Student: The target is the protein with UniProt accession O27280: MDSMNVPEVLEIKRIVEESESVKTFIFSWDFRREVRPGQFVMVWDFRDEKPMSVSLIDPVRSEIGISIRRVGEFTDRVHGLSEGDLLGIRGPYGRGFELMGRDILLVGGGIGMAPLAALADEATARGMRVDALVAARTADELLFLDRLEAAGVNISTCTDDGSCGFKGFAHERLLTLEENHDMAAVCGPEPMMFQVMRILDERDVPAQLSLERYMKCAVGICGQCCLDDTGFRVCAEGPVFWSQELSRVREFGRYRRDPAGRRVPW

The starting design is an antibody Fv: VH: QVQLVQSGAEVKKPGSSVKVSCKASGGIFRSYAISWVRQAPGQGLEWMGRIIPRFGKANYAQKFQGRVTITADKSTSTAYMELSSLRSEDTAVYYCARDDQYEGYFDPWGQGTAVTVSS VL: DIQMTQSPSSLSASVGDRVTITCRASQSISSYLSWYQQKPGKAPKLLIYAASSLQSGVPSRFSGSGSGTDFTLTITSLQPEDFATYYCQQSYDTPRTFGQGTKVEIK

Structure prediction before any mutation:
């Protein structure tokens, strides 16, 4: 594991512009380091290092894709890069999604669709029926719709402002959808995931949720990614958790911690 | 299902301009790229350029740089291709197509717009 | 620009024949290669993408193979509706470029 703490410097092979604020960066990848949907990598721009979700896993071409939303100085610098530029990548880290049954529901909000897009590819390749509820604030922020359609995914959309699909939040749309799924996978803003988890739990649908926390080491040593109440390390025991694991975590969906450890509301 | 419907045939004089429209239905117009491809009579297919509507960003084949302008109107889900300084060699059928951003194939295609440039 | 060269430029065949069309790129394009069918007066129709992936709704008698610089479209049992012109297209780099076309005619 110590060799995984040193970023490998990789060339950006291709950039896909997913939205005005989201780009997917594609790299050559040696799949002797296996990558699973829901795992993450640490991206190094030679100044800072941040966790990013893997959104494309293509062993045939020996490529991975990493989707990055522009939200601050680090991601602004990365979005300014071009094909041929270099980034450091270490990983993959964490526990990915497990597929079960024949019918899966994906519920994704914003950039949270990134790991779910990778999962949709794997699920459809296994012959599963895949339904996706894709949520965003506006139509321009809905991600991966063309890719999901091409994979044979059945798509429902919702937007906060009603510019595309159902007007409202993902959990409100979920209440209007059929619930004939063997499992669900959920990733997005934590308040959304909490509301979706409650509905799925009431319906006895097994659910896996992908959490985001502050990370430094990514291998479980520094403790910066720990959840209150349980001590689960998001980088080691997660980022993907079953809903039953999260049911004992009072923090989930209610508050977060800043890098100094202070409770702050969502 | 995405469908692309183009404007009707045009007859133009040399030196003028033509603007072809491509209206998308189905899917989310902002979530894919639109390419323009032309085909002269009895000839093969020639890529002219593309636009990514959510950015308003267009890229052009070098051969057409300076003569072609590709735009999109997100409010009407319509892409436009304007070709200026027309010559008789520009007589062709002009197609729009959805451009897959990952694999780069074209599907679906518009029905085509015949443009005839004659004196 | 990446040049795409198809062979042959035309061929004559009978219903039931096995037809093979080749496409060569001027440099490696990995598997970023698509095949299209075009009938007179109609837009091209996607058959194959990613060199070998069959588009939904396309009959299984169509298949694609190859990687790098050399690619093949095969029709294993030609049908009356398959008489058309076929094009390859690379998507490895910009500009996107097409082969010159292969016309498949009834014998």

How does it sit on the target?

Tutor: All structures and binding outcomes here are computed, not measured. Numbering is sequential along each chain. Binder residues carry HC or LC for the heavy or light chain, and unprefixed residues are the target's.

In CDR-H3, HC Y102 lies against V16, E18, L56 and R147. In CDR-H2, HC F55 covers E17, S19 and E20, while HC K57 pairs with E17. HC R30, HC K74 and HC R98 meet an acidic patch comprising D140, D146 and E149. HC E103 pairs with R61, and CDR-L1 engages R14, R61 and E63.

Student: What's the verdict on HC I28Y/Q101Y?

Tutor: Unfavourable, with much weaker predicted binding. In the parent, our best design so far, HC I28 rests on L145 and C164, and the HC Q101 backbone hydrogen-bonds to R14. The variant has no reliable pose. Added bulk may be responsible, but neither tyrosine can be singled out.

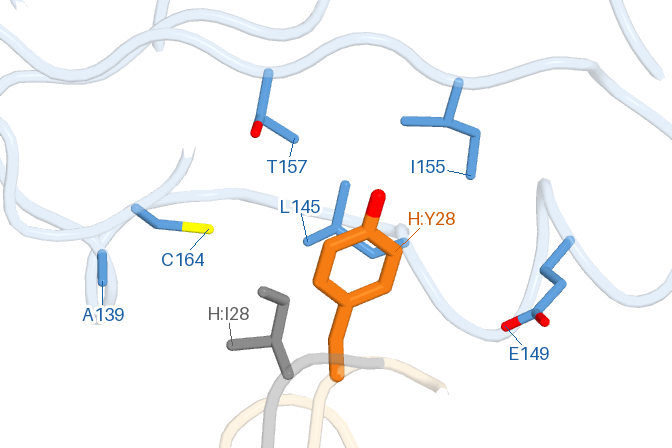
HC I28Y is shown with the old side chain gray, the new one orange, and target residues including L145 and C164 blue. The close-ups each come from a single predicted structure, whose polar contacts are dashed; the text follows the consensus of the predictions, so the two can differ.

Student: How does HC I28T with LC A50E stack up against the parent?

Tutor: Far ahead in predicted binding, so it becomes the parent. HC T28 gives up the isoleucine's packing, while LC E50 in CDR-L2 settles against R61, which alanine only grazes. HC R30 switches from D140 to salt bridges with D146 and E149. That may outweigh a lost bond from HC R54 to the E18 backbone.

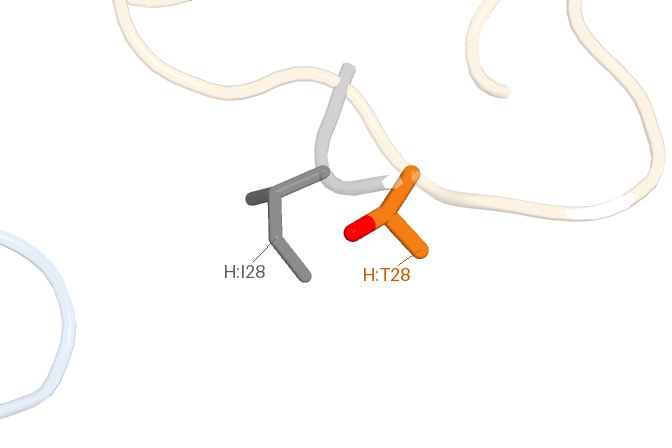
HC I28T is shown with the old binder overlaid on the new pose and no target residue close enough to draw.

Student: I'm deciding whether to order HC Q101W/Y102W. Does it bind better or worse?

Tutor: Worse; predicted binding drops sharply. The parent's HC Q101 touches V16 and bonds to the E17 backbone, while HC Y102 combines hydrophobic packing with hydrogen bonds to E18 and R147. With two tryptophans, the binder cannot be placed confidently, perhaps because they are too large.

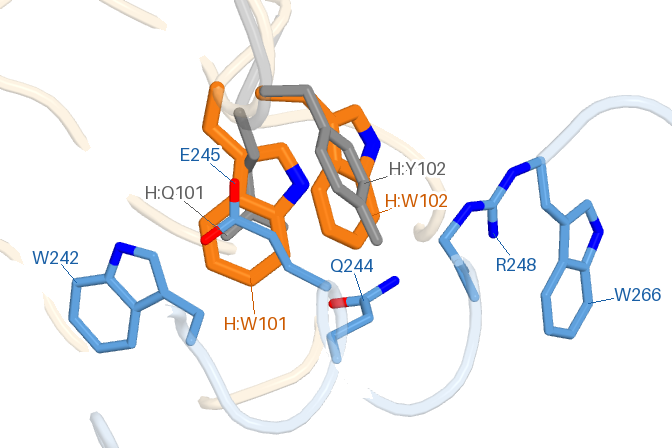
HC Q101W/Y102W is shown with target W242, E245 and W266, the old binder overlaid on the new pose.

Student: What's the verdict on HC A33Y with LC E50A?

Tutor: Unfavourable, with weaker predicted binding. HC Y33 in CDR-H1 gains a bond to the E17 backbone, but LC A50 loses the packing against R61, and HC R30 returns from D146 and E149 to D140. The new bond apparently does not compensate.

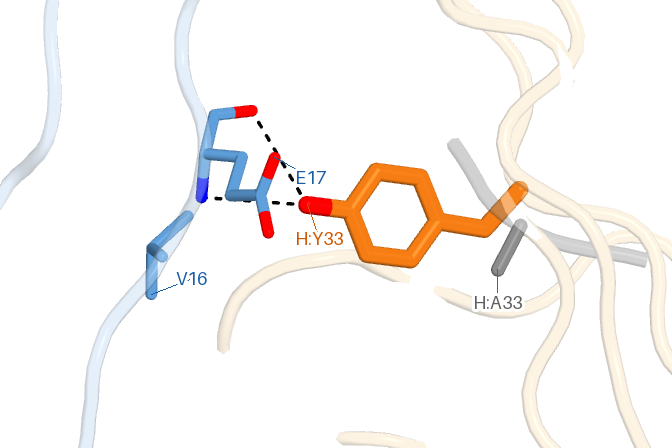
HC A33Y is shown with target V16 and E17.

Student: How does HC K57N compare with the parent?

Tutor: Far behind it in the prediction. Asparagine still hydrogen-bonds to E17, but the salt bridge is gone, as is the one between HC R30 and E149. This single replacement suggests that positive charge beside E17 is valuable, even with the target's K23 nearby.

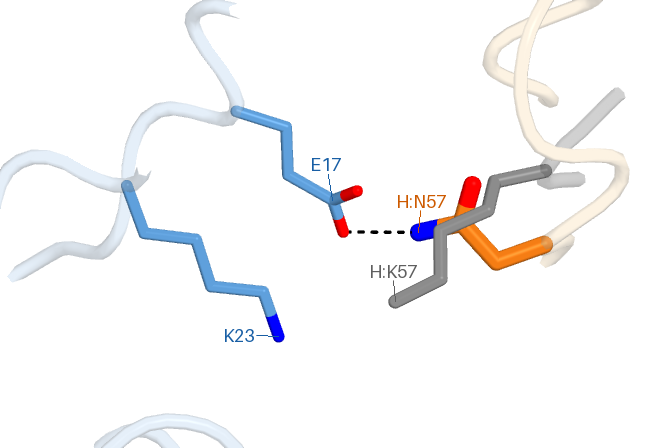
HC K57N is shown with target E17 and K23.

Student: If I order LC S34N/E50A, should I expect better or worse binding?

Tutor: Slightly better, as modelled, and both replacements carry forward. LC position 34 makes no lasting contact either way. LC A50 loses packing on R61, and HC R30 loses its bridge to E149, so the contacts don't explain the gain.

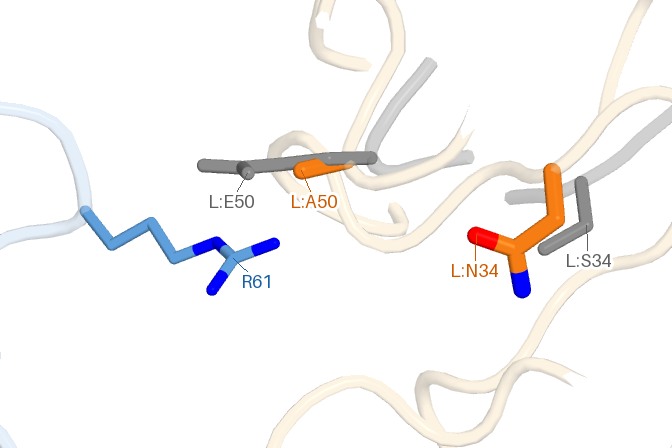
LC S34N/E50A is shown with target R61.

Student: What's the verdict on HC F55H/Y102W?

Tutor: Unfavourable, with far weaker computed binding. HC H55 trades packing on E17 and S19 for a hydrogen bond to E17. HC W102 still finds hydrophobic partners but loses the tyrosine's bonds to R14, E18 and R147. That site seems to need polarity as well as a ring, though either replacement could be responsible.

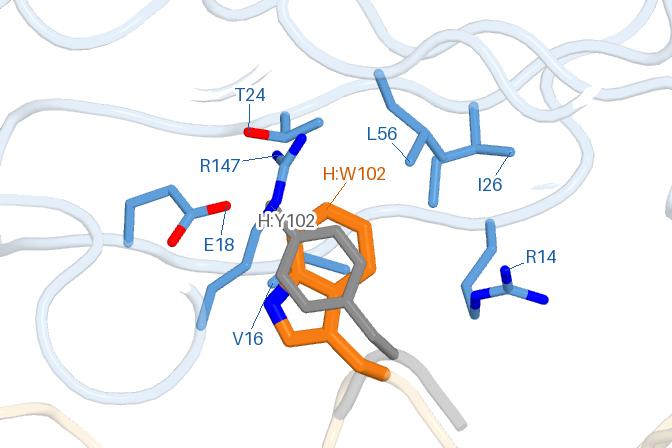
HC Y102W is shown with target V16, E18, I26, L56 and R147.

Student: How does HC S31H/Y32H stack up?

Tutor: Far behind the parent in predicted binding. HC H31 exchanges serine's bond to D146 for contacts with L145 and the A139 backbone. HC H32 bonds to D146, which tyrosine only brushes. Meanwhile HC Q101 lets go of V16 and E17, so the new CDR-H1 contacts may come at CDR-H3's expense.

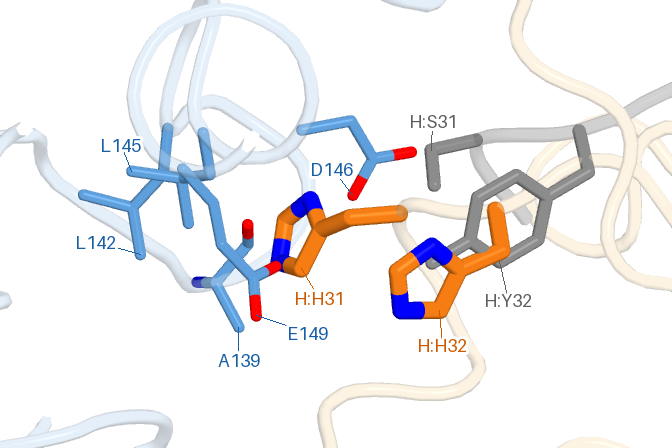
HC S31H/Y32H is shown with target A139, L145 and D146.

Student: Would HC F55L with LC N34S bind better or worse?

Tutor: Better; predicted binding improves, and this becomes the parent. Leucine keeps the packing on E17 and S19 and adds E20, while HC R54 regains its bond to the E18 backbone. LC S34 has no steady contact. Leucine may fit this surface well, but its effect isn't isolated.

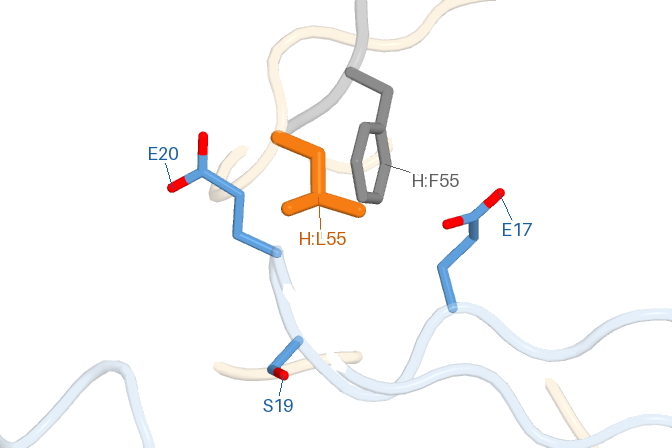
HC F55L is shown with target E17, S19 and E20.

Student: What's the verdict on HC L55F with LC R96Q?

Tutor: Unfavourable: modelled binding weakens. Phenylalanine covers the same residues as leucine. LC Q96 in CDR-L3 removes a positive charge near R14, but makes no contact of its own, and LC Y32 stops packing on R14. Relieving an apparent repulsion need not improve a design.

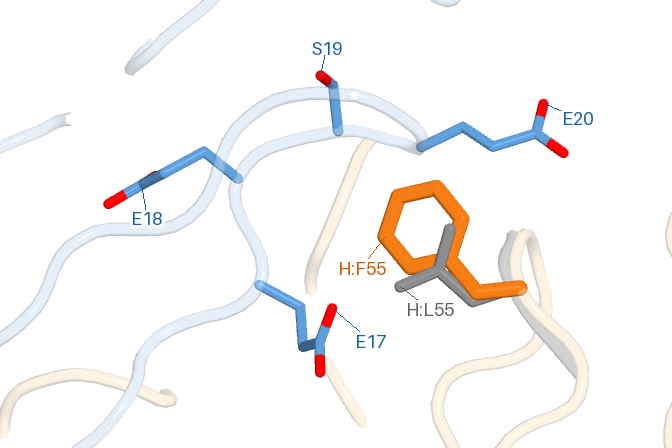
HC L55F is shown with target E17, E18, S19 and E20.

Student: And how does HC L55F with LC R96Y compare?

Tutor: Behind the parent, by prediction. HC F55 again keeps leucine's partners, and LC Y96 replaces the like-charge encounter with a hydrogen bond to R14. However, HC K57 loses its salt bridge to E17, which may cost more than the contacts gained elsewhere return.

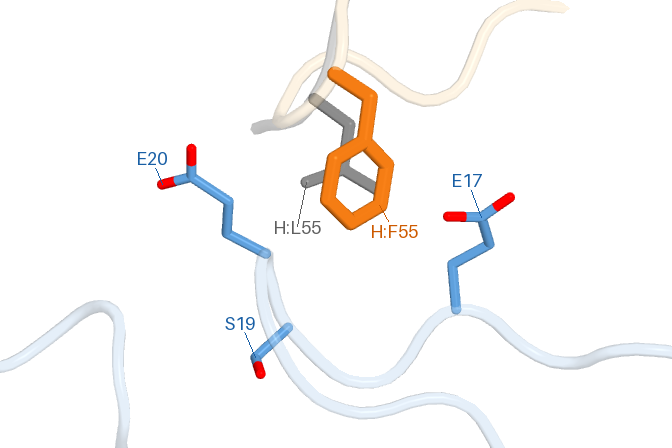
HC L55F is shown with target E17, S19 and E20.

Student: I'm considering HC L55F/K57R/Y105H with LC A50S/Y92D. Better or worse?

Tutor: Slightly better in predicted binding, so all five carry forward. LC D92 turns packing on K13 into a salt bridge and adds a backbone bond to R14, though it sits near the like-charged E63. LC S50 hydrogen-bonds to R61, HC R57 preserves the E17 bridge, and HC F55 covers E18 in place of E20. HC H105 loses a faint touch on A150. The new polar contacts plausibly help, but no one replacement earns the credit.

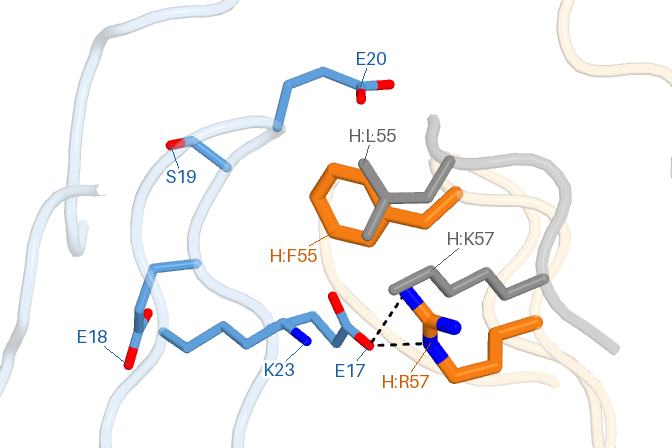
HC L55F/K57R is shown with target E17, E18, S19 and K23.

Student: What's the verdict on HC A33G/R54V with LC S50A?

Tutor: Unfavourable, with much weaker predicted binding. HC V54 loses arginine's packing and hydrogen bond at D140, LC A50 loses the bond to R61, and HC position 33 remains without a steady partner. HC R30 also leaves D146 and E149, so a looser hold on the acidic patch is a likely cause.

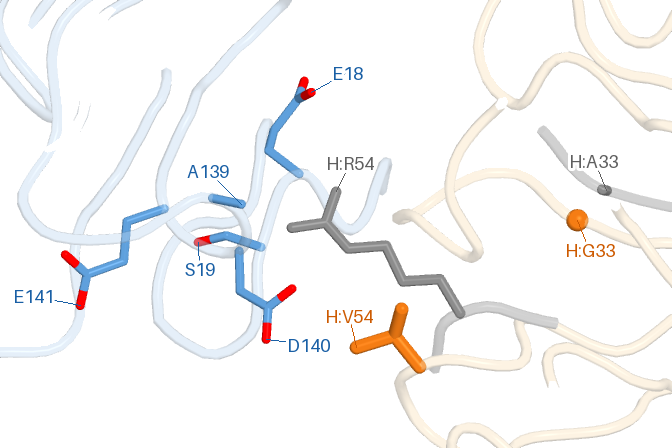
HC A33G/R54V is shown with target E18, S19 and D140.

Student: How does HC R30M/F55S with LC S31W stack up?

Tutor: Far behind in the prediction, with no dependable pose. In the parent, these positions supply salt bridges to D146 and E149, packing along E17 to S19, and hydrogen bonds to R61, respectively. Disturbing three parts of the interface together is probably too much.

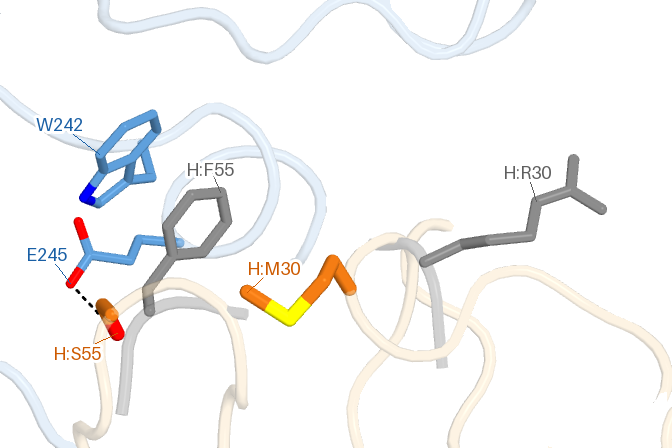
HC R30M/F55S is shown with target W242 and E245, the old binder overlaid on the new pose.

Student: Should I expect better or worse binding from LC S31D/S50A?

Tutor: Slightly worse, as computed. LC D31 forms a salt bridge with R61, but both serines' hydrogen bonds to that arginine disappear. The charge pair may not quite repay those bonds and the cost of stripping water from a carboxylate.

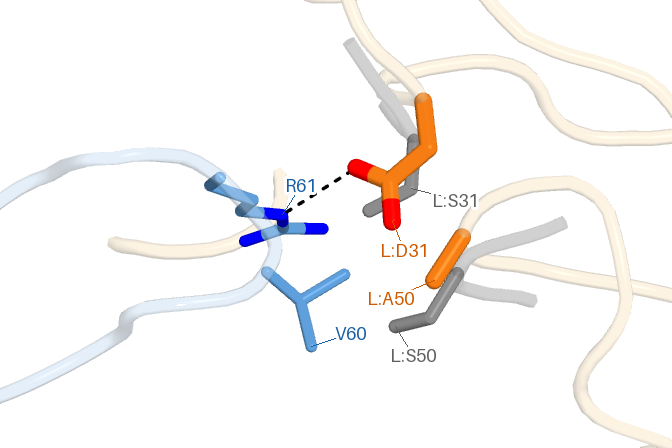
LC S31D/S50A is shown with target V60 and R61.

Student: What's the verdict on HC A33G/D100V with LC S50A?

Tutor: Unfavourable: predicted binding falls steeply. Neither HC position holds the target before or after. LC A50 gives up its R61 bond, LC Y32 its R14 bond, and HC Q101 its packing on E17. An indirect change in the shape of CDR-H3 is possible.

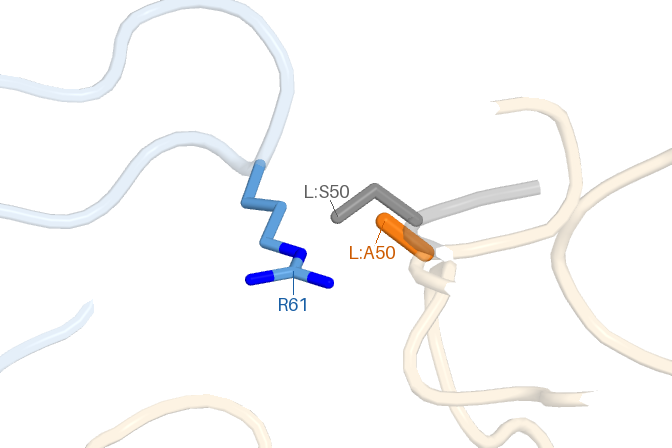
LC S50A is shown with target R61.

Student: How does HC A33G/D99A with LC S50A compare?

Tutor: Slightly ahead in predicted binding, making it the parent. Neither HC position has a steady target contact before or after, and LC A50 loses the R61 bond, so the contacts offer no explanation. With the other two replacements shared, HC D99A is tolerated far better than HC D100V.

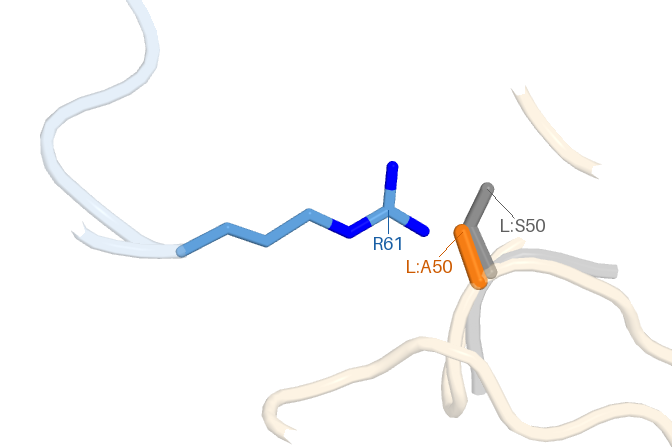
LC S50A is shown beside target R61.

Student: If I order HC A99D/D100H, is binding better or worse?

Tutor: Much worse, as modelled. HC D99 makes no steady contact, HC H100 only skims D146 and A150, and HC R30 loses its bridges to D146 and E149. HC D100 may support the loop without binding the target itself. However, both designs that replace it also combine HC G33 with HC D99, which could itself be unfavourable.

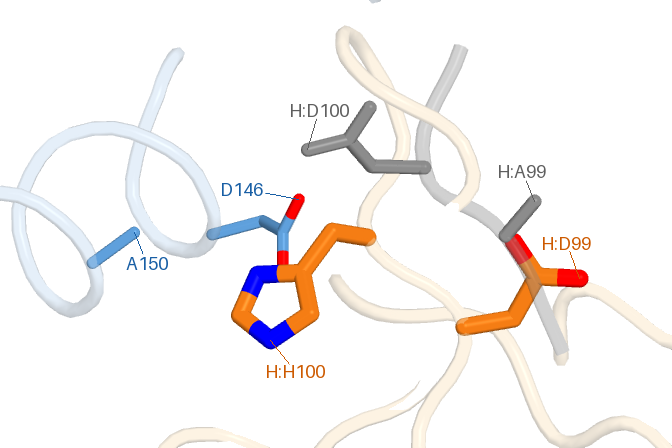
HC A99D/D100H is shown with target D146 and A150.

Student: Which design is best overall?

Tutor: The one carrying HC I28T/A33G/K57R/D99A/Y105H and LC Y92D relative to the start. Its predicted binding is far better than the starting design's, and its interface is modelled with confidence.

Its sequence is: VH: QVQLVQSGAEVKKPGSSVKVSCKASGGTFRSYGISWVRQAPGQGLEWMGRIIPRFGRANYAQKFQGRVTITADKSTSTAYMELSSLRSEDTAVYYCARADQYEGHFDPWGQGTAVTVSS VL: DIQMTQSPSSLSASVGDRVTITCRASQSISSYLSWYQQKPGKAPKLLIYAASSLQSGVPSRFSGSGSGTDFTLTITSLQPEDFATYYCQQSDDTPRTFGQGTKVEIK

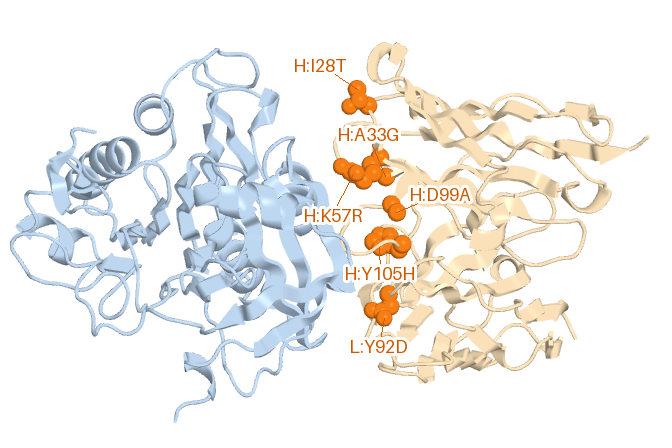
The whole final complex is shown with the target pale blue, the binder pale orange, and side chains that differ from the start as orange spheres.

Student: So what does this target want from a binder?

Tutor: The predictions favour a packed centre surrounded by matched charges. At HC 102, tyrosine lies against V16, I26 and L56 while bonding to E18 and R147, with HC Q101 holding the E17 backbone. HC 55 suits phenylalanine or leucine, and HC 57 needs lysine or arginine for E17, the clearest lesson from a single replacement.

At the acidic patch, they favour HC R30 facing D146 and E149, HC S31 bonding to D146, and HC R54 reaching D140, with a small threonine at HC 28. The target's basic residues suit acidic or hydrogen-bonding partners: LC D92 for K13, LC Y32 for R14, and HC E103 and LC S31 for R61.

They argue against neutralising HC 57. More tentatively, since those replacements come in groups, they disfavour bulky aromatics at HC 28 or HC 101, tryptophan at HC 102, histidines at HC 31 and HC 32, and replacing HC R30, HC R54 or HC D100. A new contact is best judged alongside whatever it displaces elsewhere in the interface.